The target is the FZ domain-containing protein from Crassostrea gigas.

Target sequence: MAGGSMLTLFHLVMIYHSASLPQWVYRVDSCPDPKNISQWIEASKKLNCYHNLTSNNPTEQERIYHCLPSSFLNETLEFCSRSVLINSGNCPVYSYEFGTSNTPISYNCTDFISGCPTVMFKSKEVYKFPMCLNLRPKLRCFEAEKNCLSNT

Starting binder sequence: VVRLSPEEYAMFERIKAQMAKSASPERAKRYRGLTVSQLLYLLLYNGADADDLSDEQIAFLSRVSKRQ

Folding the sequences together gives this model.
């Protein structure tokens, strides 16, 4: 019954735009430089994903540093999540799902002029594909998208 | 349906074991029960735990996935 869910989805979107972020998710102006692995390591240590869990369950409780665009392409976020496989032709993005995990989802980038990944990769390693981090937040597009218009 | 050599089948079993190492008990049980076709299908939804996979294992998955 999709009709009954329409009010719920609308209400969820309104809450999403005004609510605070989950624990261990932070807004940043930009991710660390994709060409500087030391900056990625330092950002990971600063966020401290792995020290906020008990050591009783090491497989599920360890979280991995990520820095990604949001699914709405309006901002960049750093957060703790499990690392997942991203299929070729996609960039990983952060999903604003109320009460859900921080697990990255896919954004189809096959329309990029260049730089769309052509291999599978781990979401934590997005820095290997800099065009997946090159966002125009005001325009809600990636710089590499054909239709990403400049307002300058 | 993908036809695999015995060596390729053994690689899939190792990959499932590696994915299970970083997964919750519930997801680990699911991974151990997947067929090759089911695992390849799962990759389309980006829900597969990847932290313990090697670059070589990921490259293998990418190659087999493209043979479809």
């Amino acid at each position: 019954m999709a009709g009954g869910s329409m009010l719920t989805l609308f209400h969820l979107v309104m809450i999403y735009h005004s609510a605070s972020l989950p624990q261990w998710v932070y807004r940043v102006d930009s991710c660390p430089d994709p060409k500087n692995i030391s900056q990625w390591i330092e950002a990971s240590k600063k966020l401290n994903c792995y020290h906020n869990l008990t050591s009783n369950n090491p497989t599920e409780q360890e979280r991995i540093y990520h820095c990604l665009p949001s699914s709405f392409l309006n901002e960049t976020l750093e957060f703790c999540s499990r690392s997942v496989l991203i299929n070729s032709g996609n960039c990983p993005v952060y999903s604003y799902e109320f009460g859900t995990s921080n697990t990255p989802i896919s954004y189809n980038c096959t329309d990029f002029i260049s730089g769309c990944p052509t291999v599978m990769f781990k979401s934590k390693e997005v820095y290997k594909f800099p065009m997946c981090l090159n966002l125009r937040p005001k325009l809600r597009c990636f710089e590499a998208e054909k239709n990403c218009l400049s307002n300058t | 349906v993908v036809r695999l050599s015995p060596e390729e089948y053994a690689m899939f079993e190792r990959i499932k074991a590696q994915m299970a190492k970083s997964a919750s008990p519930e997801r680990a049980k699911r991974y151990r029960g997947l067929t090759v076709s089911q695992l390849l299908y799962l990759l389309l939804y980006n829900g597969a735990d990847a932290d313990d996979l090697s670059d070589e294992q990921i490259a293998f998955l990418s190659r087999v996935s493209k043979r479809q």

All structures here are computed models of the binder with its target, and all binding outcomes are predictions rather than measurements.

The first step combines A50I and K66I in the binder and is predicted to be damaging. In its loop, A50 makes a backbone-to-backbone hydrogen bond with target S83 and rests against V84 and L85, while K66 in helix 4 only grazes target T118. The variant has no reliably modelled pose. A branched isoleucine may crowd the loop, but the edits cannot be judged separately.

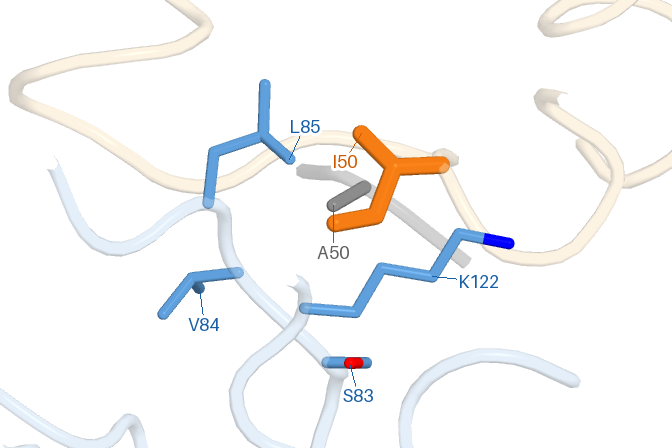
A50I near target S83, V84, L85 and K122, with the old side chain gray, the new one orange and target residues blue. Dashes in these pictures mark polar contacts in a single prediction; the description keeps to bonds found in a majority of the models.

G47S is predicted to diminish binding sharply. This loop glycine lightly touches target R82 and V84, and with serine the binder cannot be placed with confidence. The loop may need glycine's small size or its unusual backbone freedom.

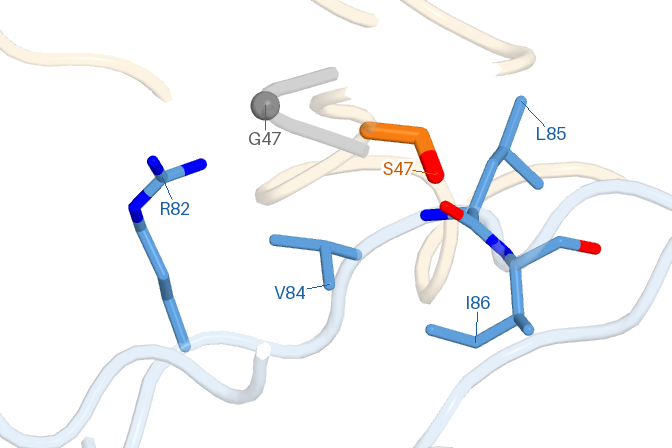
G47S overlaid on the parent's pose, with target R82, V84, L85 and I86.

A48L is predicted to be advantageous and gives a new parent sequence, the one on which further edits are made. Alanine's backbone hydrogen bond with target L85 gives way to glancing contacts with R82, S83 and V84. Elsewhere, binder L44 gains packing against target M120, binder S24 and R27 lose their contacts with target E60, and binder D49 loses its salt bridge to target R82. The binder may be settling differently, trading polar contacts for hydrophobic ones.

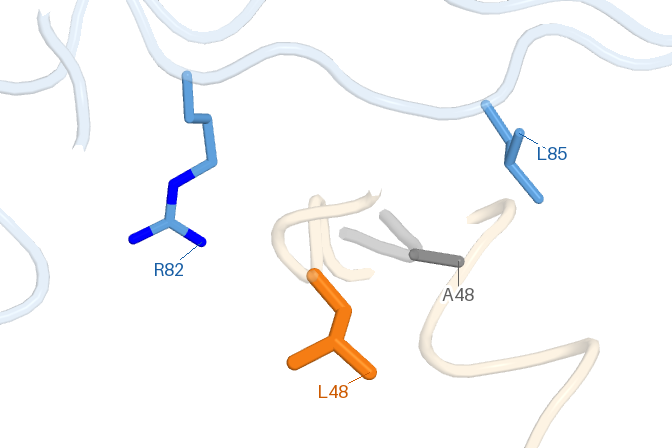
A48L beside target R82 and L85.

S62Q is predicted to be very damaging. In helix 4, S62 lies against target M120. Glutamine keeps that contact, reaches V119 and hydrogen-bonds to the M120 backbone. However, binder L44 loses its packing with target M120, binder L53 its packing with L85, and binder G47 its backbone hydrogen bond to R82. The longer side chain seems to gain local contacts by displacing the rest of the interface.

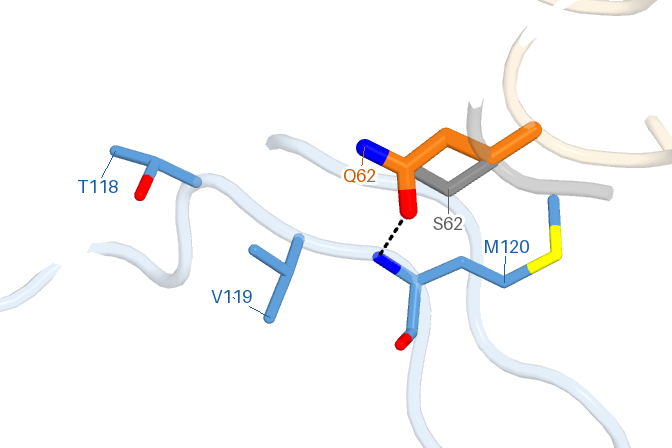
S62Q with target T118, V119 and M120.

Pairing D49H with S65N is predicted to diminish binding greatly. Histidine lies against target R82 as aspartate did, and asparagine turns light contacts into a hydrogen bond with target N87 and packing with M120. Binder G47, though, loses its hydrogen bond to R82. Removing a negative charge beside that arginine could matter, but either edit may be responsible.

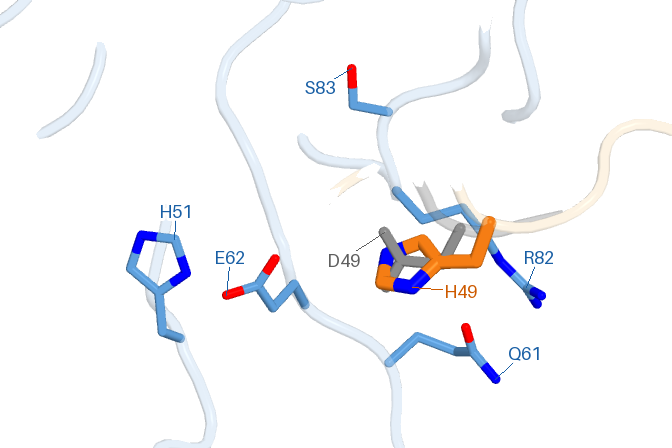
D49H among target H51, Q61, E62, R82 and S83.

For S62L, the prediction is severe damage to binding. Serine sits against target M120, whereas leucine leaves no dependable pose. Since polar glutamine and nonpolar leucine both fare badly, size is the likely problem.

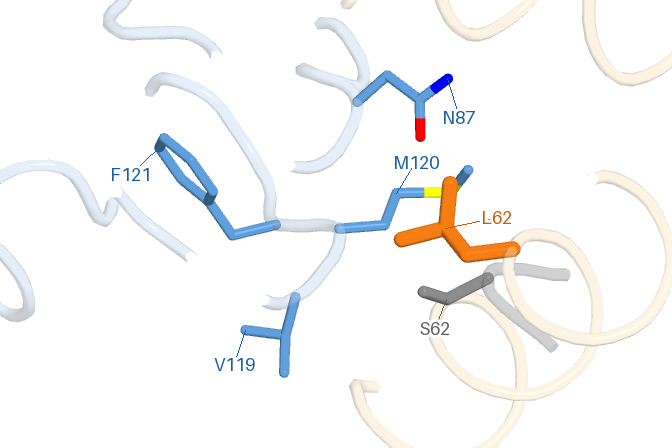
S62L overlaid on the parent's pose, with target N87, V119, M120 and F121.

S65E is predicted to be highly damaging. The serine only brushes target N87 and M120, and the glutamate variant cannot be positioned reliably. A longer, charged side chain may be hard to accommodate beside the methionine.

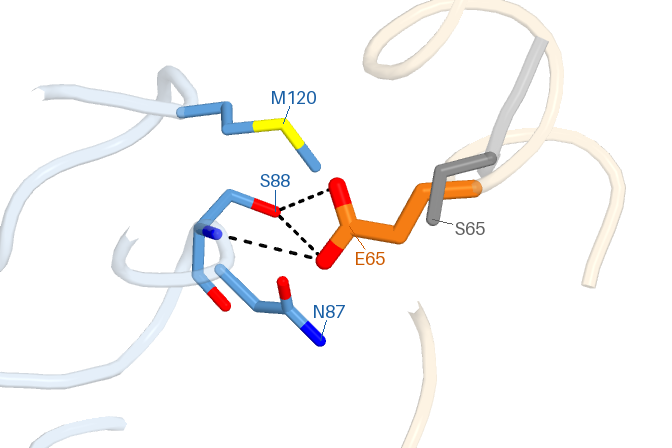
S65E near target N87, S88 and M120.

S62G is predicted to boost binding and joins the parent sequence. Where serine pressed against target M120, glycine hardly reaches it. Glycine usually costs a helix some stability, but here removing the side chain may let helix 4 sit more comfortably over M120, consistent with the results for larger residues.

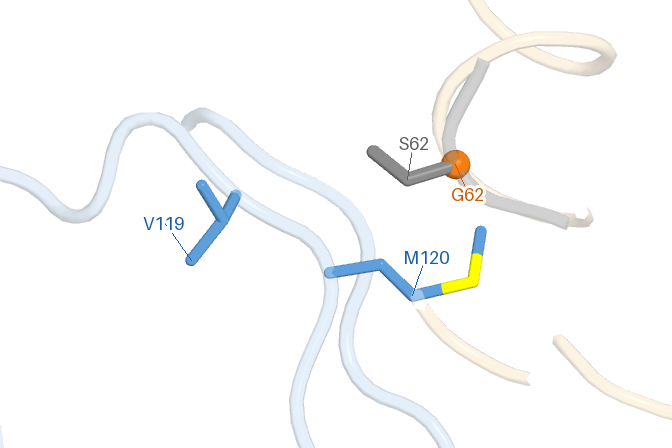
S62G beside target V119 and M120.

The next step, L43Y, is predicted to diminish binding substantially. From helix 3, L43 makes a hydrophobic contact with target L85, and with tyrosine the pose becomes uncertain. The ring's bulk or its polar hydroxyl could be at fault, which this step alone cannot resolve.

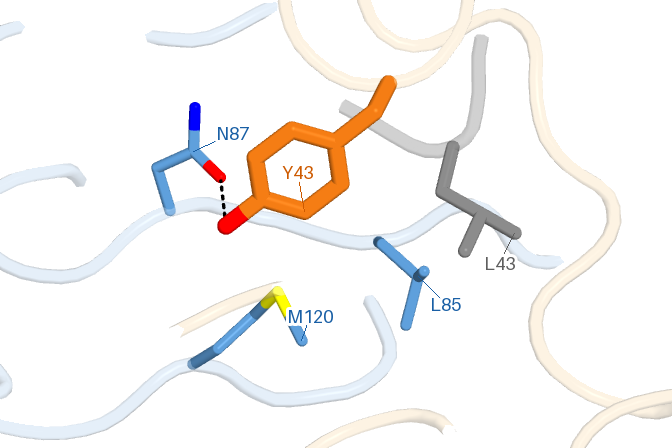
L43Y with target L85, N87 and M120.

L61P is predicted to be severely damaging. L61 only skims target L85 and M120, yet the variant has no trustworthy pose. Proline lacks the backbone hydrogen-bond donor that a helix relies on, so it probably distorts helix 4.

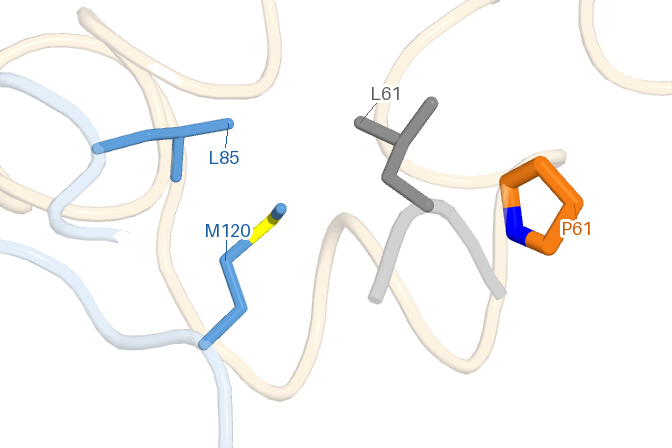
L61P overlaid on the parent's pose, with target L85 and M120.

Together, L61M and G62Y are predicted to diminish binding steeply. Both original residues lightly touch target M120, with L61 also near L85, and no reliable complex emerges for the variant. Tyrosine would fit the pattern of crowding at position 62, although L61M may contribute.

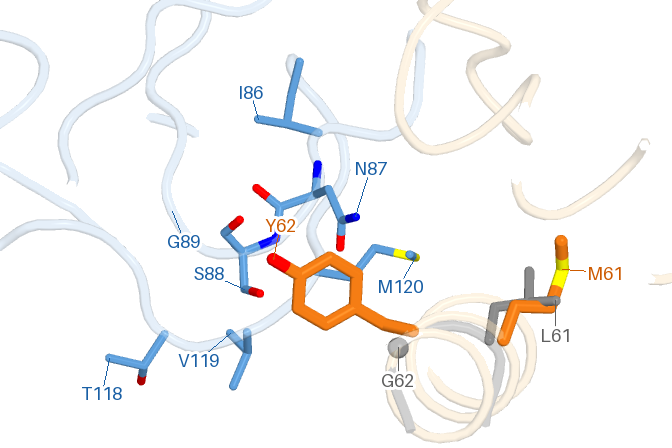
G62Y and L61M overlaid on the parent's pose, with target I86 to G89 and T118 to M120.

I58V is predicted to be advantageous and is carried forward. Valine is one carbon smaller but keeps this helix 4 position's packing against target L85, M120 and K122, while binder L44 gains contact with target I86. The trim may allow neighboring surfaces to fit more closely.

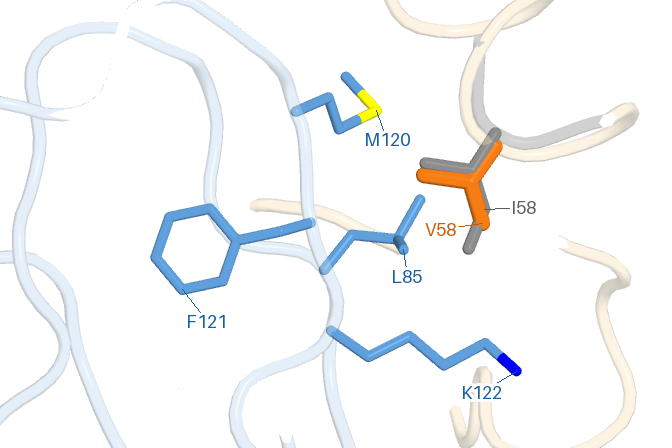
I58V among target L85, M120, F121 and K122.

S65A is predicted to be tolerated, with essentially no change, so the parent sequence stays as it is. In this parent, S65 hydrogen-bonds to target N87. Alanine merely brushes N87 and M120, and binder L44 loses its contact with target I86. Neither lost interaction appears essential.

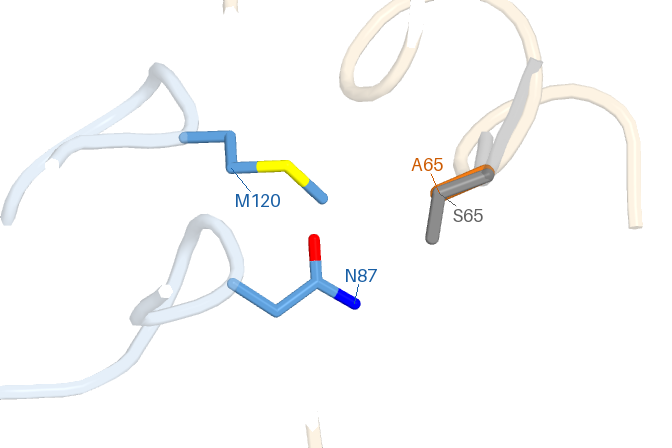
S65A beside target N87 and M120.

The prediction for K21A is neutral, and the edit is not kept. Neither lysine nor alanine at this helix 1 position makes lasting contact with the target, which probably explains the indifference.

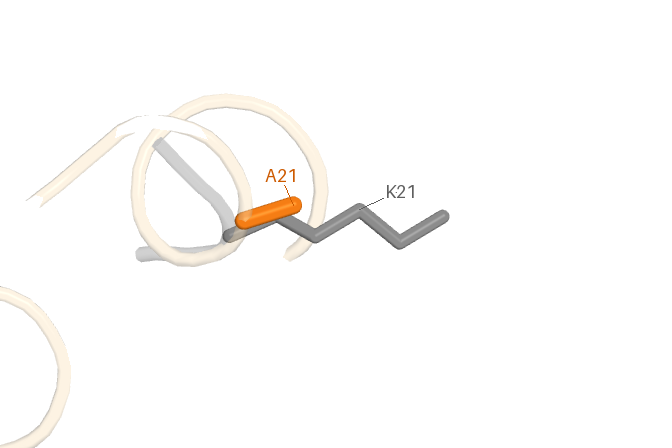
K21A, with no target residue close enough to draw.

D51L is predicted to diminish binding. The loop aspartate rests against target I64 and S83, hydrogen-bonds through its backbone to K122, and forms a salt bridge with K124. Leucine keeps the backbone bond and lies against I64 and K124, but cannot pair with the lysine's charge. Hydrophobic contact appears to be a poor substitute for that salt bridge.

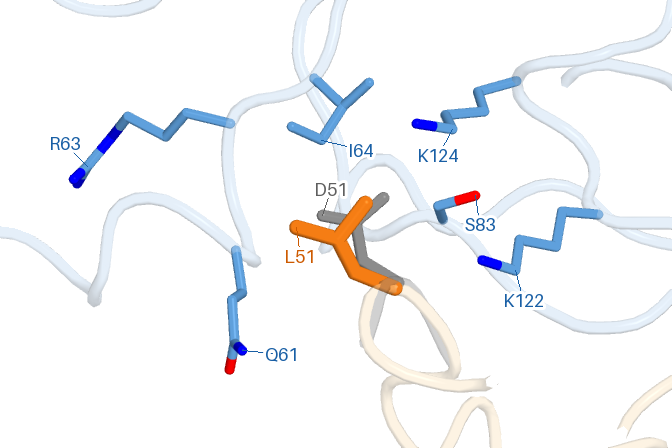
D51L with target Q61, R63, I64, S83, K122 and K124.

L43M is predicted to be strongly damaging. Methionine still meets target L85, but the neighboring binder residue L44 loses its packing with target I86 and M120. A flexible, unbranched side chain may hold this part of helix 3 in place less well than leucine.

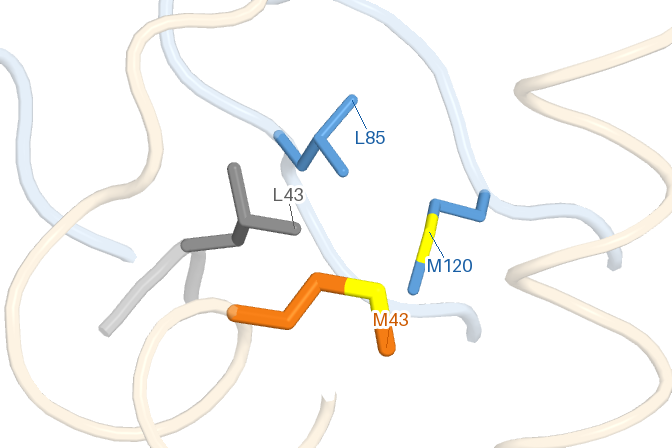
L43M near target L85 and M120.

Combining L43Q and D49N is predicted to diminish binding greatly. The new residues keep their respective contacts with target L85 and R82, but binder L44 loses target M120, and binder R27 comes near the similarly positive target R82. A polar amide against L85 and the loss of negative charge near R82 are both plausible costs, and this step does not separate them.

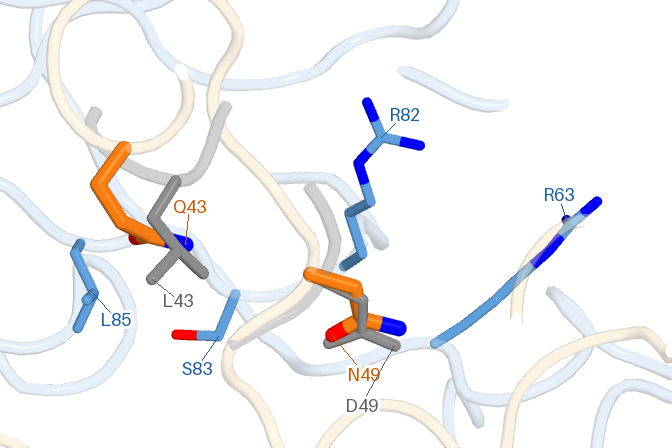
D49N and L43Q with target R63, R82, S83 and L85.

L43F with S65A is predicted to boost binding, and both edits enter the parent sequence. Phenylalanine takes over leucine's packing against target L85, while alanine gives up the hydrogen bond to N87 for light contact with N87 and M120. Binder L44 loses target I86, and binder D51 loses target S83. Because S65A alone is neutral in the same parent, the gain probably comes from L43F, though the contacts do not explain it. A rigid, nonpolar ring may cover L85 well, which would point to the hydroxyl as tyrosine's problem.

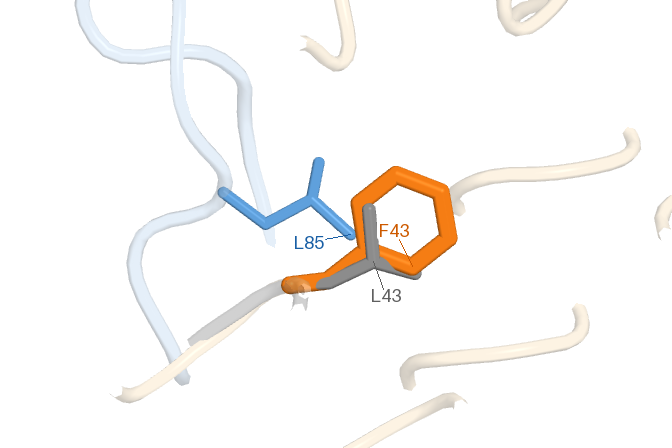
L43F beside target L85.

The best design overall carries L43F, A48L, I58V, S62G and S65A, and is predicted to bind far better than the starting binder.

Final binder sequence: VVRLSPEEYAMFERIKAQMAKSASPERAKRYRGLTVSQLLYLFLYNGLDADDLSDEQVAFLGRVAKRQ

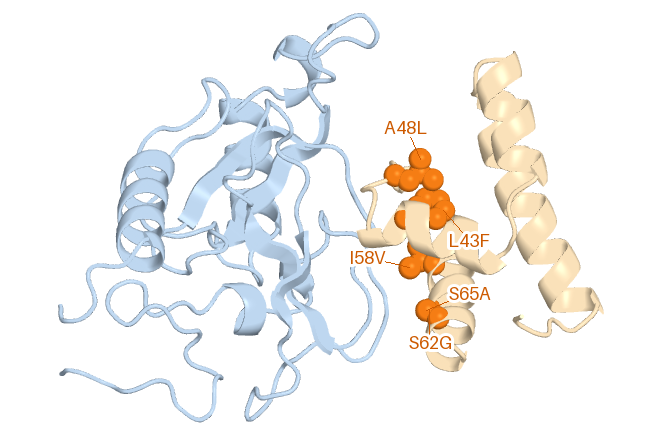
The final complex, with the target pale blue, the binder pale orange and side chains that differ from the start as orange spheres.

The predictions favor a binder that fits closely around target L85 and M120. In the confidently modelled final interface, binder F43, L44, A50, L53 and V58 cover L85, with L44 and V58 also meeting M120. Position 43 does best with phenylalanine, followed by leucine, and poorly with tyrosine or methionine. Leucine is preferred to alanine at 48, apparently through its effect on the surrounding fit. Along helix 4, small side chains are favored: valine at 58, glycine at 62, and alanine or serine at 65.

The binder's loop supplies most of the polar contacts, with backbone hydrogen bonds from G47 to target R82, from A50 to target S83, and from D51 and L53 to target K122. The predictions favor keeping glycine at 47 and an aspartate at 51 opposite target K124. Retaining A50 and D49 also looks prudent, although they are changed only in paired edits. The changes to avoid are bulk at 62, glutamate at 65, proline within helix 4, and edits that pull binder L44 away from target M120, even when they add contacts of their own.